Student: The surface at issue belongs to a DNA-binding protein from Pseudomonas. The binder, an antibody Fv, covers a patch that mixes basic and acidic helix residues, a glycine-containing loop and a few greasy side chains. Here are the starting sequences, numbered straight along each chain.
Target: MSSTQANFVTHPSKNGRDAHNLSSLMERLTTLISRDLARMDNDADIQSLASLTDDQLLLEVISKSATLRSAMDERQLKKELRRAKAKQEFYEDLKEFGGTVKAKDAAVLLNATRQTVNNHIKNGKLIGIKDGTDYLIPAFQFLETGKVNHLEEILGLMSKCAPITQCSFFMASMVDEGKPYEARISVLRRGPTQQELDYIKRDAKLLLSHTAS
Starting binder, HC then LC: VH: EVQLQESGPSLVKPSQTLSLTCSVTGDSIKDVIWSWIRKFPGNKLEYMGYIFFTGITYYHPSLKSRISITRDTSKNQHYLQLSSVTTEDTATYYCANGELEYWGEGTLVTVSA VL: DIVLTQSPATLSVTPGDSVSLSCRASQSVGTSLHWYQQKSHESPRLLIKYASQSMSGIPSRFSGSGSGTDFTLSINSVETEDFGMYFCQQDYENPDTFGGGTKLEIK

Predicted structure:
């Protein structure tokens, strides 16, 4: 009879050191968070927390707990929360432009290897947002035939900008006589006029100057 | 939410082409990859391939000579065709999104003379 | 193709037992390993994505761990509704592949 099943089953009444340590750690974390939440005597604050997405909720709870324990500057914690909200809103906006793909799938789109995709990201020839052990690659960068035309050139003009800033540049609308009309990436995908391309390149250069100064 | 439903014949003869339709409904139709998976008797799952929002496809190498995945974006449908089927192709066929979070109910296709 | 080997093939337990299901990859998949439950006559249900991230609505008794080649799905205090098939899946490299499954059944 194989002993492998016995290695995979643990009776709850048997004292297992690893299971006990995890349960004790979870109890400690719950107690710490409950105590900190109890010090928030404001029902409006609690209702505001309940309306957050799970990711926002986690970050807000951590931020408030850190303020209460470490005497951390509340202004700095609120700044971190605003950044987290902006990041979440960015990914929601990105869904309107096709969301993201994984590096293995971008390799299919480019008829290339995963290593080639990673090298393009490292060399600023493709936008990739690092997420754990992999990249999230905005899908708007791709056509049936490969990368959107002019993408590499325009990215080169924004080489010192963060990937999220580069994405926001492409998702932002072109302006004609003070009126927005079409996202820059949409213009690039349909085939820009030379004037449109010149404006996009000019705006990309200005973005770098603004963030560098 | 996204909902997926497979449809097509449940019985196909050997050497014929198996044709299935996946109908997608819901608010989040912006997913960029749509997939086909099958489950053989004996609980073996096989990822068959996918189609990008651009129309570019990826196929499992073992199926590449026989498989075609296509789409009709105006109907929010994508289609699986598997040619030259044998009894080894008897399976439950599922469509799913690219992250395999949303699955159709599955449709059993039996290949039998 | 990356081969995922699940063990044991069948795990017979009494409700209330705690179990660990193993998935081993033939080469590193980083954390791109996901766990599914499939009950009779149902479609697969994603439980854990990226080795350890529980999906919304999944009971807290389910947890995942591991990276690289060795992964574990743990179920603390198995309940009667947990019996069924469990599959791991990698999407690190094309083609996506699945493990052969572990059947969790009542002793």
């Amino acid at each position: 009879m194989s002993s492998t099943q016995a290695n995979f089953v643990t009776h709850p009444s048997k004292n297992g050191r690893d299971a006990h340590n995890l349960s004790s750690l979870m109890e400690r974390l719950t107690t710490l968070i409950s105590r900190d939440l109890a010090r928030m005597d404001n029902d409006a604050d609690i209702q505001s927390l309940a309306s957050l997405t799970d990711d926002q909720l986690l970050l807000e709870v951590i931020s408030k707990s850190a303020t209460l324990r470490s005497a951390m500057d509340e202004r700095q914690l609120k700044k971190e929360l605003r950044r987290a909200k902006a990041k979440q809103e960015f990914y929601e906006d990105l869904k309107e432009f096709g969301g993201t793909v994984k590096a293995k799938d971008a390799a299919v789109l480019l008829n290339a290897t995963r290593q080639t995709v990673n090298n393009h990201i490292k060399n600023g020839k493709l936008i990739g947002i690092k997420d754990g052990t992999d990249y999230l690659i905005p899908a708007f960068q791709f056509l049936e035939t490969g990368k959107v035309n002019h993408l590499e050139e325009i990215l080169g003009l924004m080489s010192k900008c963060a990937p999220i800033t580069q994405c926001s540049f492409f998702m932002a609308s072109m302006v004609d006589e003070g009126k927005p009309y079409e996202a820059r990436i949409s213009v690039l995908r349909r085939g820009p006029t030379q004037q449109e391309l010149d404006y996009i390149k000019r705006d990309a250069k200005l973005l770098l100057s603004h963030t560098a100064s | 939410e996204v909902q997926l439903q497979e449809s097509g014949p449940s019985l196909v003869k050997p050497s014929q082409t198996l044709s299935l339709t996946c109908s997608v409904t819901g608010d989040s139709i912006k997913d960029v990859i749509w997939s086909w998976i099958r489950k053989f008797p004996g609980n073996k799952l096989e990822y068959m391939g996918y189609i990008f929002f651009t129309g570019i496809t990826y196929y499992h190498p073992s199926l590449k000579s026989r498989i075609s995945i296509t789409r009709d974006t105006s109907k929010n449908q994508h289609y699986l065709q598997l040619s030259s089927v044998t009894t080894e192709d008897t399976a439950t066929y599922y469509c799913a999104n690219g992250e395999l979070e949303y699955w159709g109910e599955g449709t059993l296709v039996t290949v039998s003379a | 193709d990356i081969v995922l080997t699940q063990s044991p093939a069948t795990l017979s337990v009494t409700p209330g037992d705690s179990v660990s299901l193993s998935c081993r990859a033939s080469q590193s998949v980083g954390t791109s390993l996901h766990w599914y439950q499939q009950k009779s006559h149902e479609s697969p249900r994603l439980l854990i994505k990226y080795a350890s991230q529980s999906m919304s609505g999944i009971p807290s008794r389910f947890s995942g761990s591991g990276s690289g080649t060795d992964f574990t799905l743990s179920i603390n205090s198995v309940e009667t509704e947990d019996f069924g098939m469990y599959f791991c899946q990698q999407d690190y490299e094309n083609p996506d592949t699945f493990g052969g499954g572990t059947k969790l059944e009542i002793k």
What holds the two together at the outset?

Tutor: Keep in mind that every structure and outcome we discuss is computed, not measured, so experiments could disagree. In the starting model, HC Tyr50 hydrogen-bonds to target Asp105, while HC Phe52 and Ile56 lie against target Leu109. On the other chain, LC Asp91 forms a salt bridge with target Lys102, and LC Asp96 forms one with target Lys104.

Student: Take HC Ile56Val with LC Glu93Asp. If we swap in both, does the binder hold onto the target any differently?

Tutor: Yes, it is predicted to hold on better, so both swaps enter the current lead. HC Val56 keeps its predecessor's contacts with target Leu109 and Glu144. LC Glu93 only grazes target Lys104, whereas Asp93 forms a salt bridge with target Arg114. That new pairing of opposite charges may explain the gain, but the swaps arrive together, so neither earns sole credit.

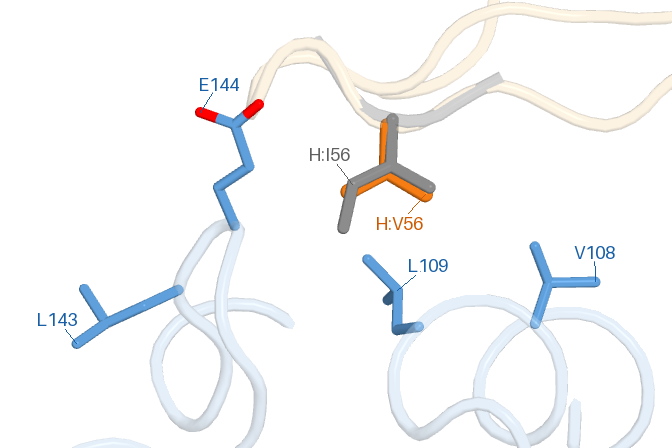
HC Ile56Val near target Val108, Leu109, Leu143 and Glu144, with the old side chain in gray, the new one in orange and the target's residues in blue. The close-ups each come from a single predicted structure, whose polar contacts are dashed; the text goes by what most predictions agree on, which may be fewer bonds.

Student: Next, LC Asp91Ser and LC Asp93Asn on that lead. Does this mutant represent an improvement in binding?

Tutor: No, a predicted regression, and the lead stays as it is. LC Ser91 still touches target Lys102 and its backbone gains a hydrogen bond to Lys104, but the salt bridge to Lys102 is gone. LC Asn93 likewise gives up the salt bridge to target Arg114. The likely reason is charge: two acids facing basic residues become neutral.

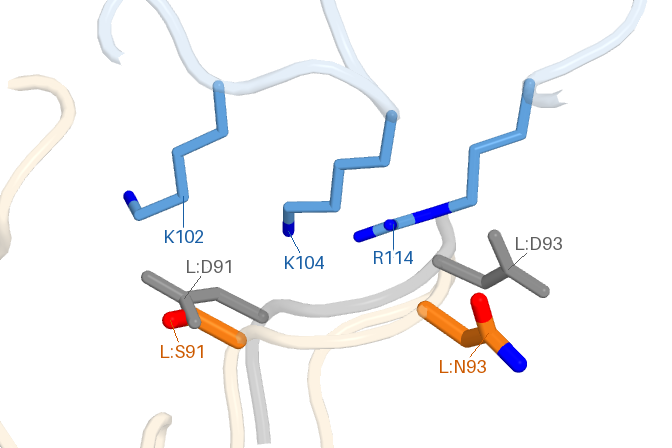
LC Asp91Ser and Asp93Asn beside target Lys102, Lys104 and Arg114.

Student: I only have budget for variants that improve binding. Does HC Tyr58Phe plus LC Asp91Thr qualify?

Tutor: It doesn't; predicted binding goes down, and the lead is unchanged. HC Phe58 rests against target Val108 just as Tyr58 does. LC Thr91 makes only slight contact with target Lys102 and Lys104, where Asp91 has its salt bridge. Losing that charge is the more visible change, though the pair doesn't prove it is the cause.

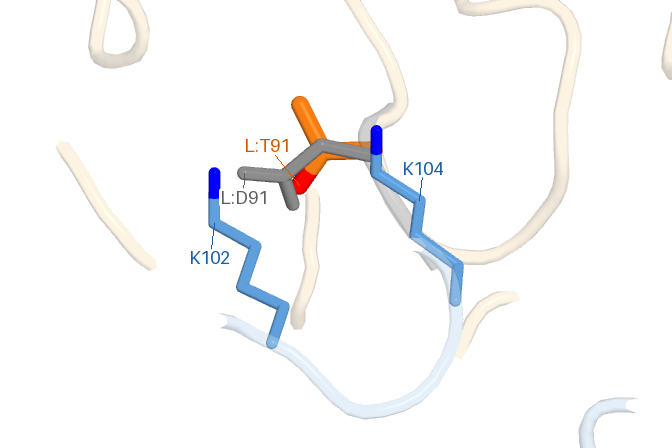
LC Asp91Thr beside target Lys102 and Lys104.

Student: Three swaps now: HC Tyr50His, HC Phe52Leu and LC Ser32Asn. Rate them: helps, hurts, or neutral?

Tutor: Helps, by prediction, and all three join the current lead. HC His50 keeps the hydrogen bond to target Asp105, and HC Leu52 still contacts Asp105, Val108 and Leu109. LC Ser32 has no lasting contact, while Asn32 hydrogen-bonds to target Asp134. The binder also settles differently, with LC Asn94 now hydrogen-bonding to target Asp105. The added polar contacts probably contribute, but the three can't be separated.

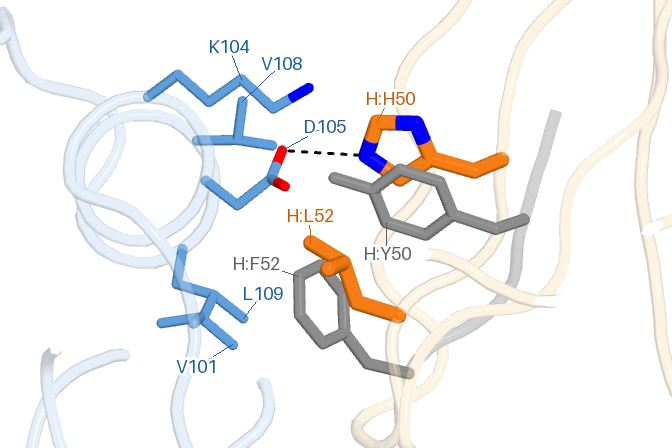
HC Tyr50His and Phe52Leu near target Val101, Lys104, Asp105, Val108 and Leu109.

Student: Is binding preserved, improved, or reduced following HC Thr54Tyr, LC Asn32Trp and LC Asn94His?

Tutor: Reduced, and by a wide margin in the predictions; the lead stands. HC Thr54 nestles among target Leu109, Phe142, Leu143 and Glu144. Tyr54 leaves them all, reaching instead for the backbone of Phe97 and the side chain of Arg189. LC Trp32 touches target Asp134 without the hydrogen bond, while LC His94 keeps contact with Lys104 and Asp105. Tyr54 may simply be too big for threonine's place, though the swaps are mixed.

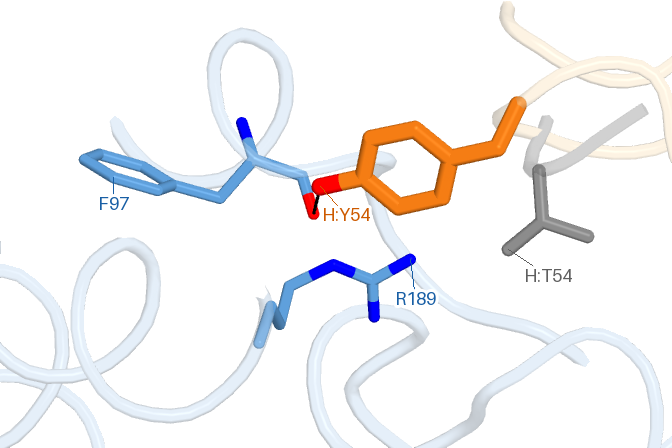
HC Thr54Tyr with target Phe97 and Arg189, the old binder laid onto the new pose.

Student: For HC Leu52Val with LC Asn32His, what is the direction of any change in binding?

Tutor: Sharply downward: binding is predicted to deteriorate, and neither swap is kept. HC Val52 holds on to target Leu109 but loses Asp105 and Val108. LC His32 sits against target Asp134 without Asn32's hydrogen bond. Valine is shorter than leucine, which plausibly costs reach, but the histidine could share the blame.

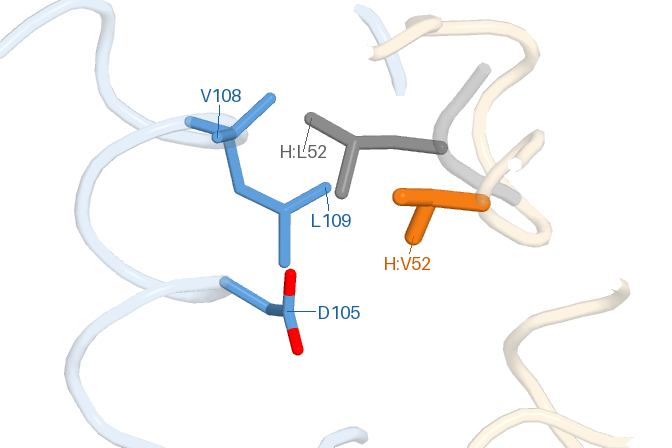
HC Leu52Val near target Asp105, Val108 and Leu109.

Student: What about HC Leu52Pro, HC Val56Ile and LC Asp93Ser? If we swap in all three, does the hold change?

Tutor: Yes, it loses hold, far more than slightly in the predictions, and the lead remains. The model doesn't settle on a trustworthy arrangement, so there are no new contacts to interpret. What is at stake is HC Leu52's contact with target Asp105, Val108 and Leu109, and LC Asp93's salt bridge to Arg114. Serine can't supply that charge, but which swap does most harm is unknown.

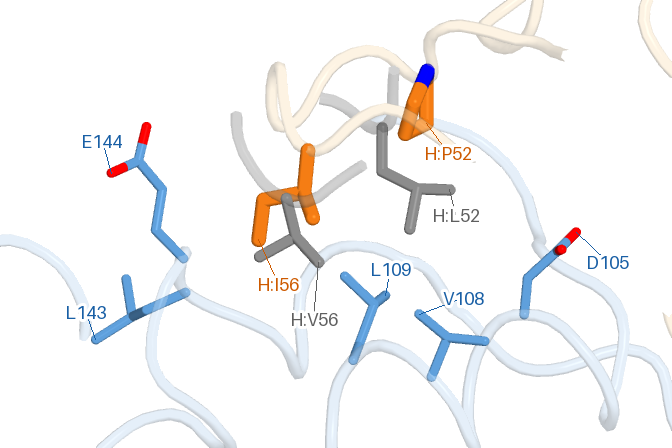
HC Val56Ile and Leu52Pro near target Asp105, Val108, Leu109, Leu143 and Glu144.

Student: Does HC Phe53Ile with LC Asp93Gly represent an improvement?

Tutor: No, a large predicted regression, so the lead keeps Phe53 and Asp93. HC Phe53 lies against target Ala139 and Phe142; Ile53 finds no lasting contact at all. LC Gly93 has no side chain to replace Asp93's salt bridge with target Arg114. Nearby, LC Asn94 also loses its hydrogen bond to Asp105. The lost charge pair and the lost aromatic contact both look costly, and the test can't rank them.

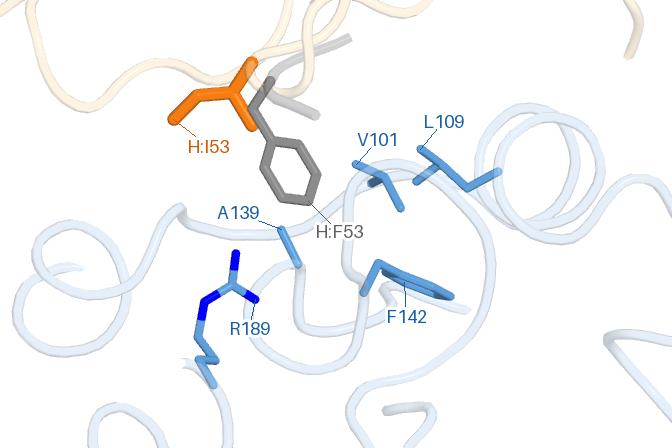
HC Phe53Ile near target Val101, Leu109, Ala139, Phe142 and Arg189.

Student: With the same budget rule, does HC Leu52Arg plus LC Tyr92Trp qualify?

Tutor: It doesn't; predicted binding drops steeply, and the lead holds. Again the modelled complex is too uncertain to read. In the lead, HC Leu52 meets target Asp105, Val108 and Leu109, and LC Tyr92 contacts Arg114, partly through a backbone hydrogen bond. A charged arginine is probably a poor match for the greasy part of leucine's surroundings, but the tryptophan may matter too.

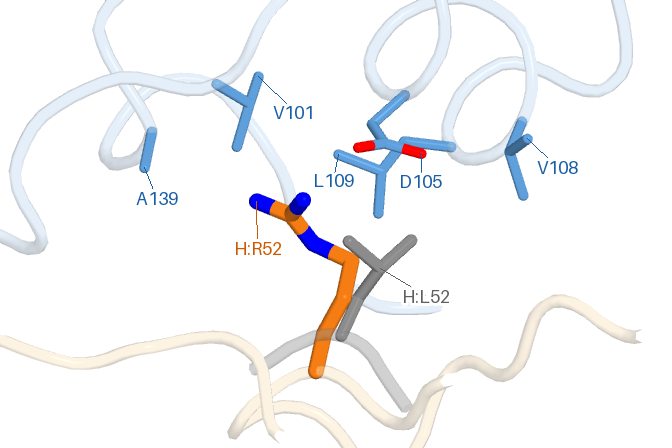
HC Leu52Arg near target Val101, Asp105, Val108, Leu109 and Ala139, the variant laid onto the earlier design's pose.

Student: Rate HC Phe53Glu with HC Thr54Ala: helps, hurts, or neutral?

Tutor: Hurts, badly, according to the predictions; neither is carried forward. HC Glu53 has no steady partner, so Phe53's contacts with target Ala139 and Phe142 vanish. HC Ala54 keeps only Glu144 out of threonine's four neighbours. Glutamate's charge seems ill-suited to the place phenylalanine fills, and alanine's smaller size may add to the loss.

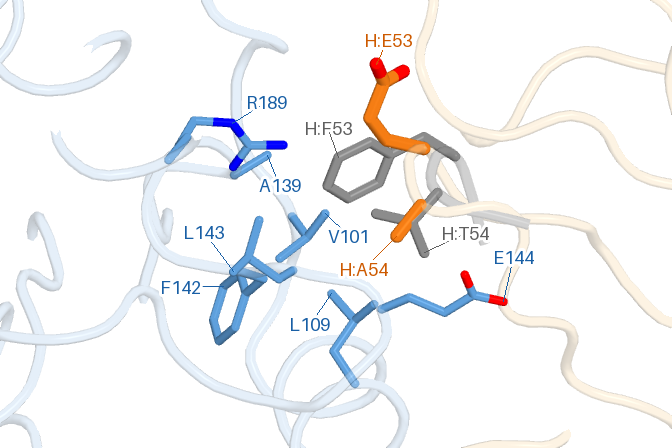
HC Thr54Ala and Phe53Glu near target Val101, Leu109, Ala139, Phe142, Leu143, Glu144 and Arg189.

Student: Following HC Lys30Met, HC Phe53Leu and LC Asn32Val, is binding preserved, improved, or reduced?

Tutor: Reduced, again heavily, in the modelled ranking, and the lead stays put. No reliable arrangement emerges, so the new contacts are unknown. HC Lys30 has no lasting contact to lose, whereas HC Phe53 touches target Ala139 and Phe142, and LC Asn32 hydrogen-bonds to Asp134. Valine can't make that side-chain hydrogen bond, which may be part of the story.

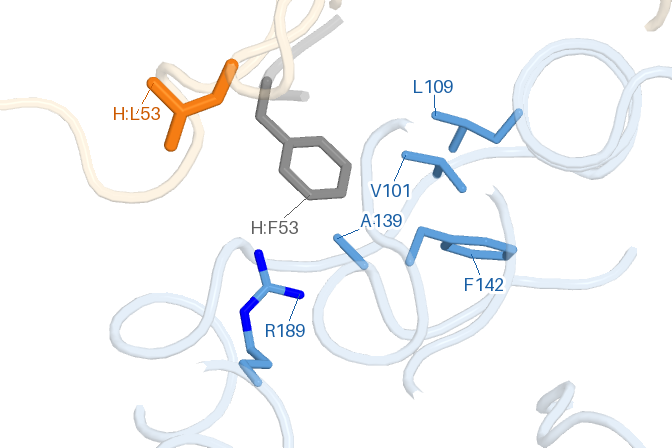
HC Phe53Leu near target Val101, Leu109, Ala139, Phe142 and Arg189, the variant laid onto the earlier design's pose.

Student: And the direction of any change for HC His50Tyr, HC Leu52Pro and LC Asn32Ser?

Tutor: Strongly downward by prediction, so none is adopted. HC Tyr50 still hydrogen-bonds to target Asp105, so that contact isn't what goes missing. HC Pro52 keeps Leu109 but loses Asp105 and Val108, and LC Ser32 merely brushes Asp134. Proline's smaller side chain may leave leucine's place underfilled, though the binder also shifts and the swaps are tangled.

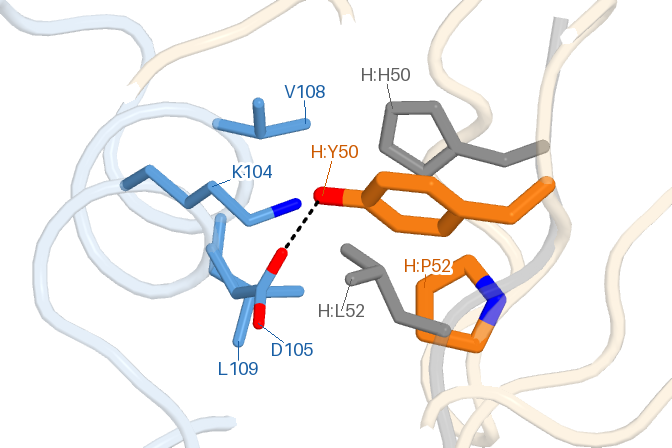
HC Leu52Pro and His50Tyr near target Lys104, Asp105, Val108 and Leu109.

Student: If we swap in HC Phe53Gln and LC Tyr50Asn, does the binder hold on any differently?

Tutor: Yes, it is predicted to hold on better, and both swaps join the current lead. HC Gln53 gives up target Phe142 but keeps Ala139, and its side chain hydrogen-bonds to the backbone of Gly98 and Thr100. LC Asn50 makes only faint contact with target Lys102, losing Tyr50's hydrogen bond. The likeliest source of the gain is glutamine's polar, uncharged side chain meeting the loop backbone, though this is a paired result.

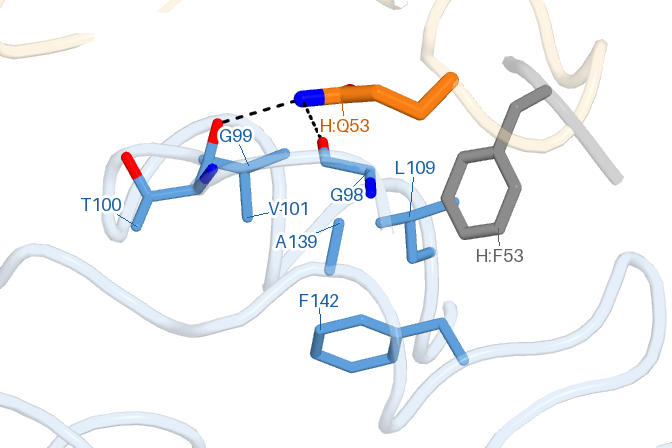
HC Phe53Gln near target Gly98, Gly99, Thr100, Val101, Leu109, Ala139 and Phe142.

Student: Does LC Asp91Val with LC Asn94Ser represent an improvement on this lead?

Tutor: No, a severe predicted regression; the lead is unchanged. The model is too unsure of the complex to show new contacts. LC Asp91 has its salt bridge with target Lys102, and LC Asn94 hydrogen-bonds to Asp105 and to the backbone of Lys104. Valine certainly can't replace an acid opposite a lysine, but the share due to serine is unclear.

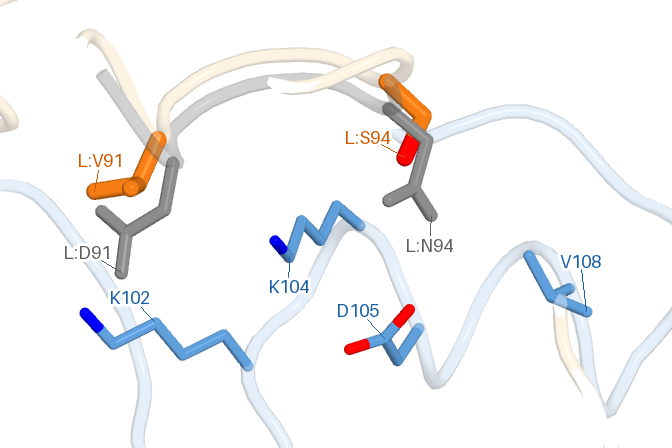
LC Asn94Ser and Asp91Val near target Lys102, Lys104, Asp105 and Val108, the variant laid onto the earlier design's pose.

Student: Budget again: do HC Thr54Arg, HC Thr57Asp and LC Asn94Thr qualify?

Tutor: They don't; binding is predicted to fall a long way, and the lead stays. HC Arg54 abandons threonine's neighbours for the backbone of target Phe97 and the side chain of Arg189, a residue of like charge. HC Asp57 has no steady contact, and LC Thr94 only skims Lys104. New hydrogen bonds from LC Thr31 to the backbone of target Thr133 and from LC Asn50 to Asp131 don't rescue it. Repulsion between the arginines may contribute.

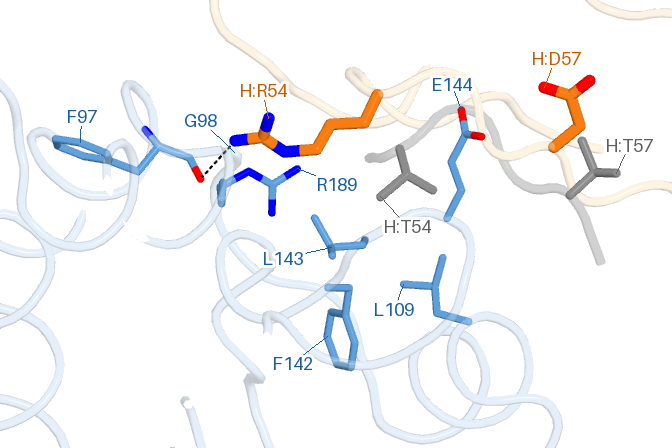
HC Thr54Arg and Thr57Asp near target Phe97, Gly98, Leu109, Phe142, Leu143, Glu144 and Arg189.

Student: Rate HC Val32Asn with HC Glu99Tyr: helps, hurts, or neutral?

Tutor: Helps, in the predictions, and both enter the lead. HC Glu99 has no lasting contact, but Tyr99 hydrogen-bonds to target Thr100, at both side chain and backbone, and lies against Lys102 and Leu136. HC Asn32 just reaches Lys95. Nearby, HC Asp27 gains a salt bridge with Lys95, while HC Lys30 loses one with Glu96. Tyrosine's mix of aromatic surface and polar group probably suits this spot, though Asn32 may also contribute.

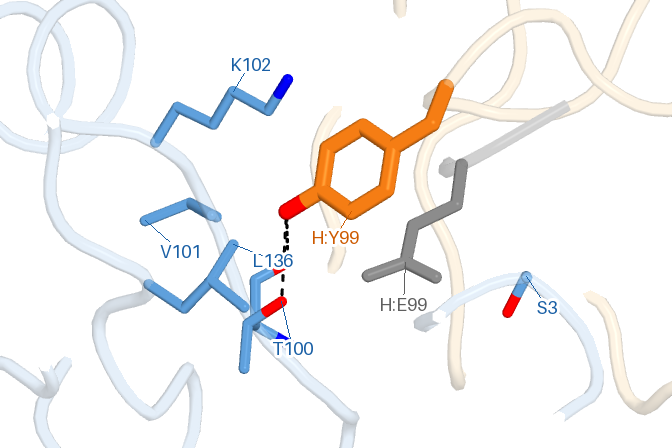
HC Glu99Tyr near target Ser3, Thr100, Val101, Lys102 and Leu136.

Student: So which design finishes on top?

Tutor: This last lead is the overall best, predicted to bind far better than the start.
Final binder, HC then LC: VH: EVQLQESGPSLVKPSQTLSLTCSVTGDSIKDNIWSWIRKFPGNKLEYMGHILQTGVTYYHPSLKSRISITRDTSKNQHYLQLSSVTTEDTATYYCANGYLEYWGEGTLVTVSA VL: DIVLTQSPATLSVTPGDSVSLSCRASQSVGTNLHWYQQKSHESPRLLIKNASQSMSGIPSRFSGSGSGTDFTLSINSVETEDFGMYFCQQDYDNPDTFGGGTKLEIK

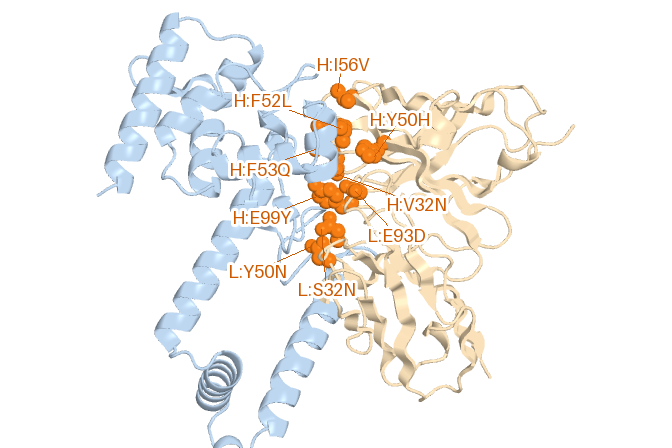
The whole final complex, with the target in pale blue, the binder in pale orange and the side chains that differ from the start as orange spheres.

Student: What, then, does this target want from a binder?

Tutor: The predictions favor acids on the LC facing the target's basic residues: Asp91 for Lys102, Asp93 for Arg114 and Asp96 for Lys104. Every mutant that neutralizes position 91 or 93 ranks lower, always alongside other swaps. LC Asn32 and Asn94 are worth keeping for their hydrogen bonds to Asp134 and Asp105; their replacements also fare worse, again in combinations.

On the HC, position 52 favors a mid-sized greasy side chain. Leucine serves well against Leu109, while valine, proline and arginine all appear in mutants that fall far behind. Position 54 favors small threonine: tyrosine and arginine leave its pocket, and alanine loses most of its contacts. Position 53 favors glutamine, which can engage the loop backbone at Gly98 and Thr100; isoleucine, leucine and glutamate sit in losing mutants. HC His50 keeps the link to Asp105, and HC Tyr99 fits the stretch around Thr100, Lys102 and Leu136.

What to avoid, then, is removing acids opposite the lysines and Arg114, forcing bulk or positive charge into HC position 54, and trimming HC Leu52. Since no swap is tested alone, these remain preferences to check one at a time.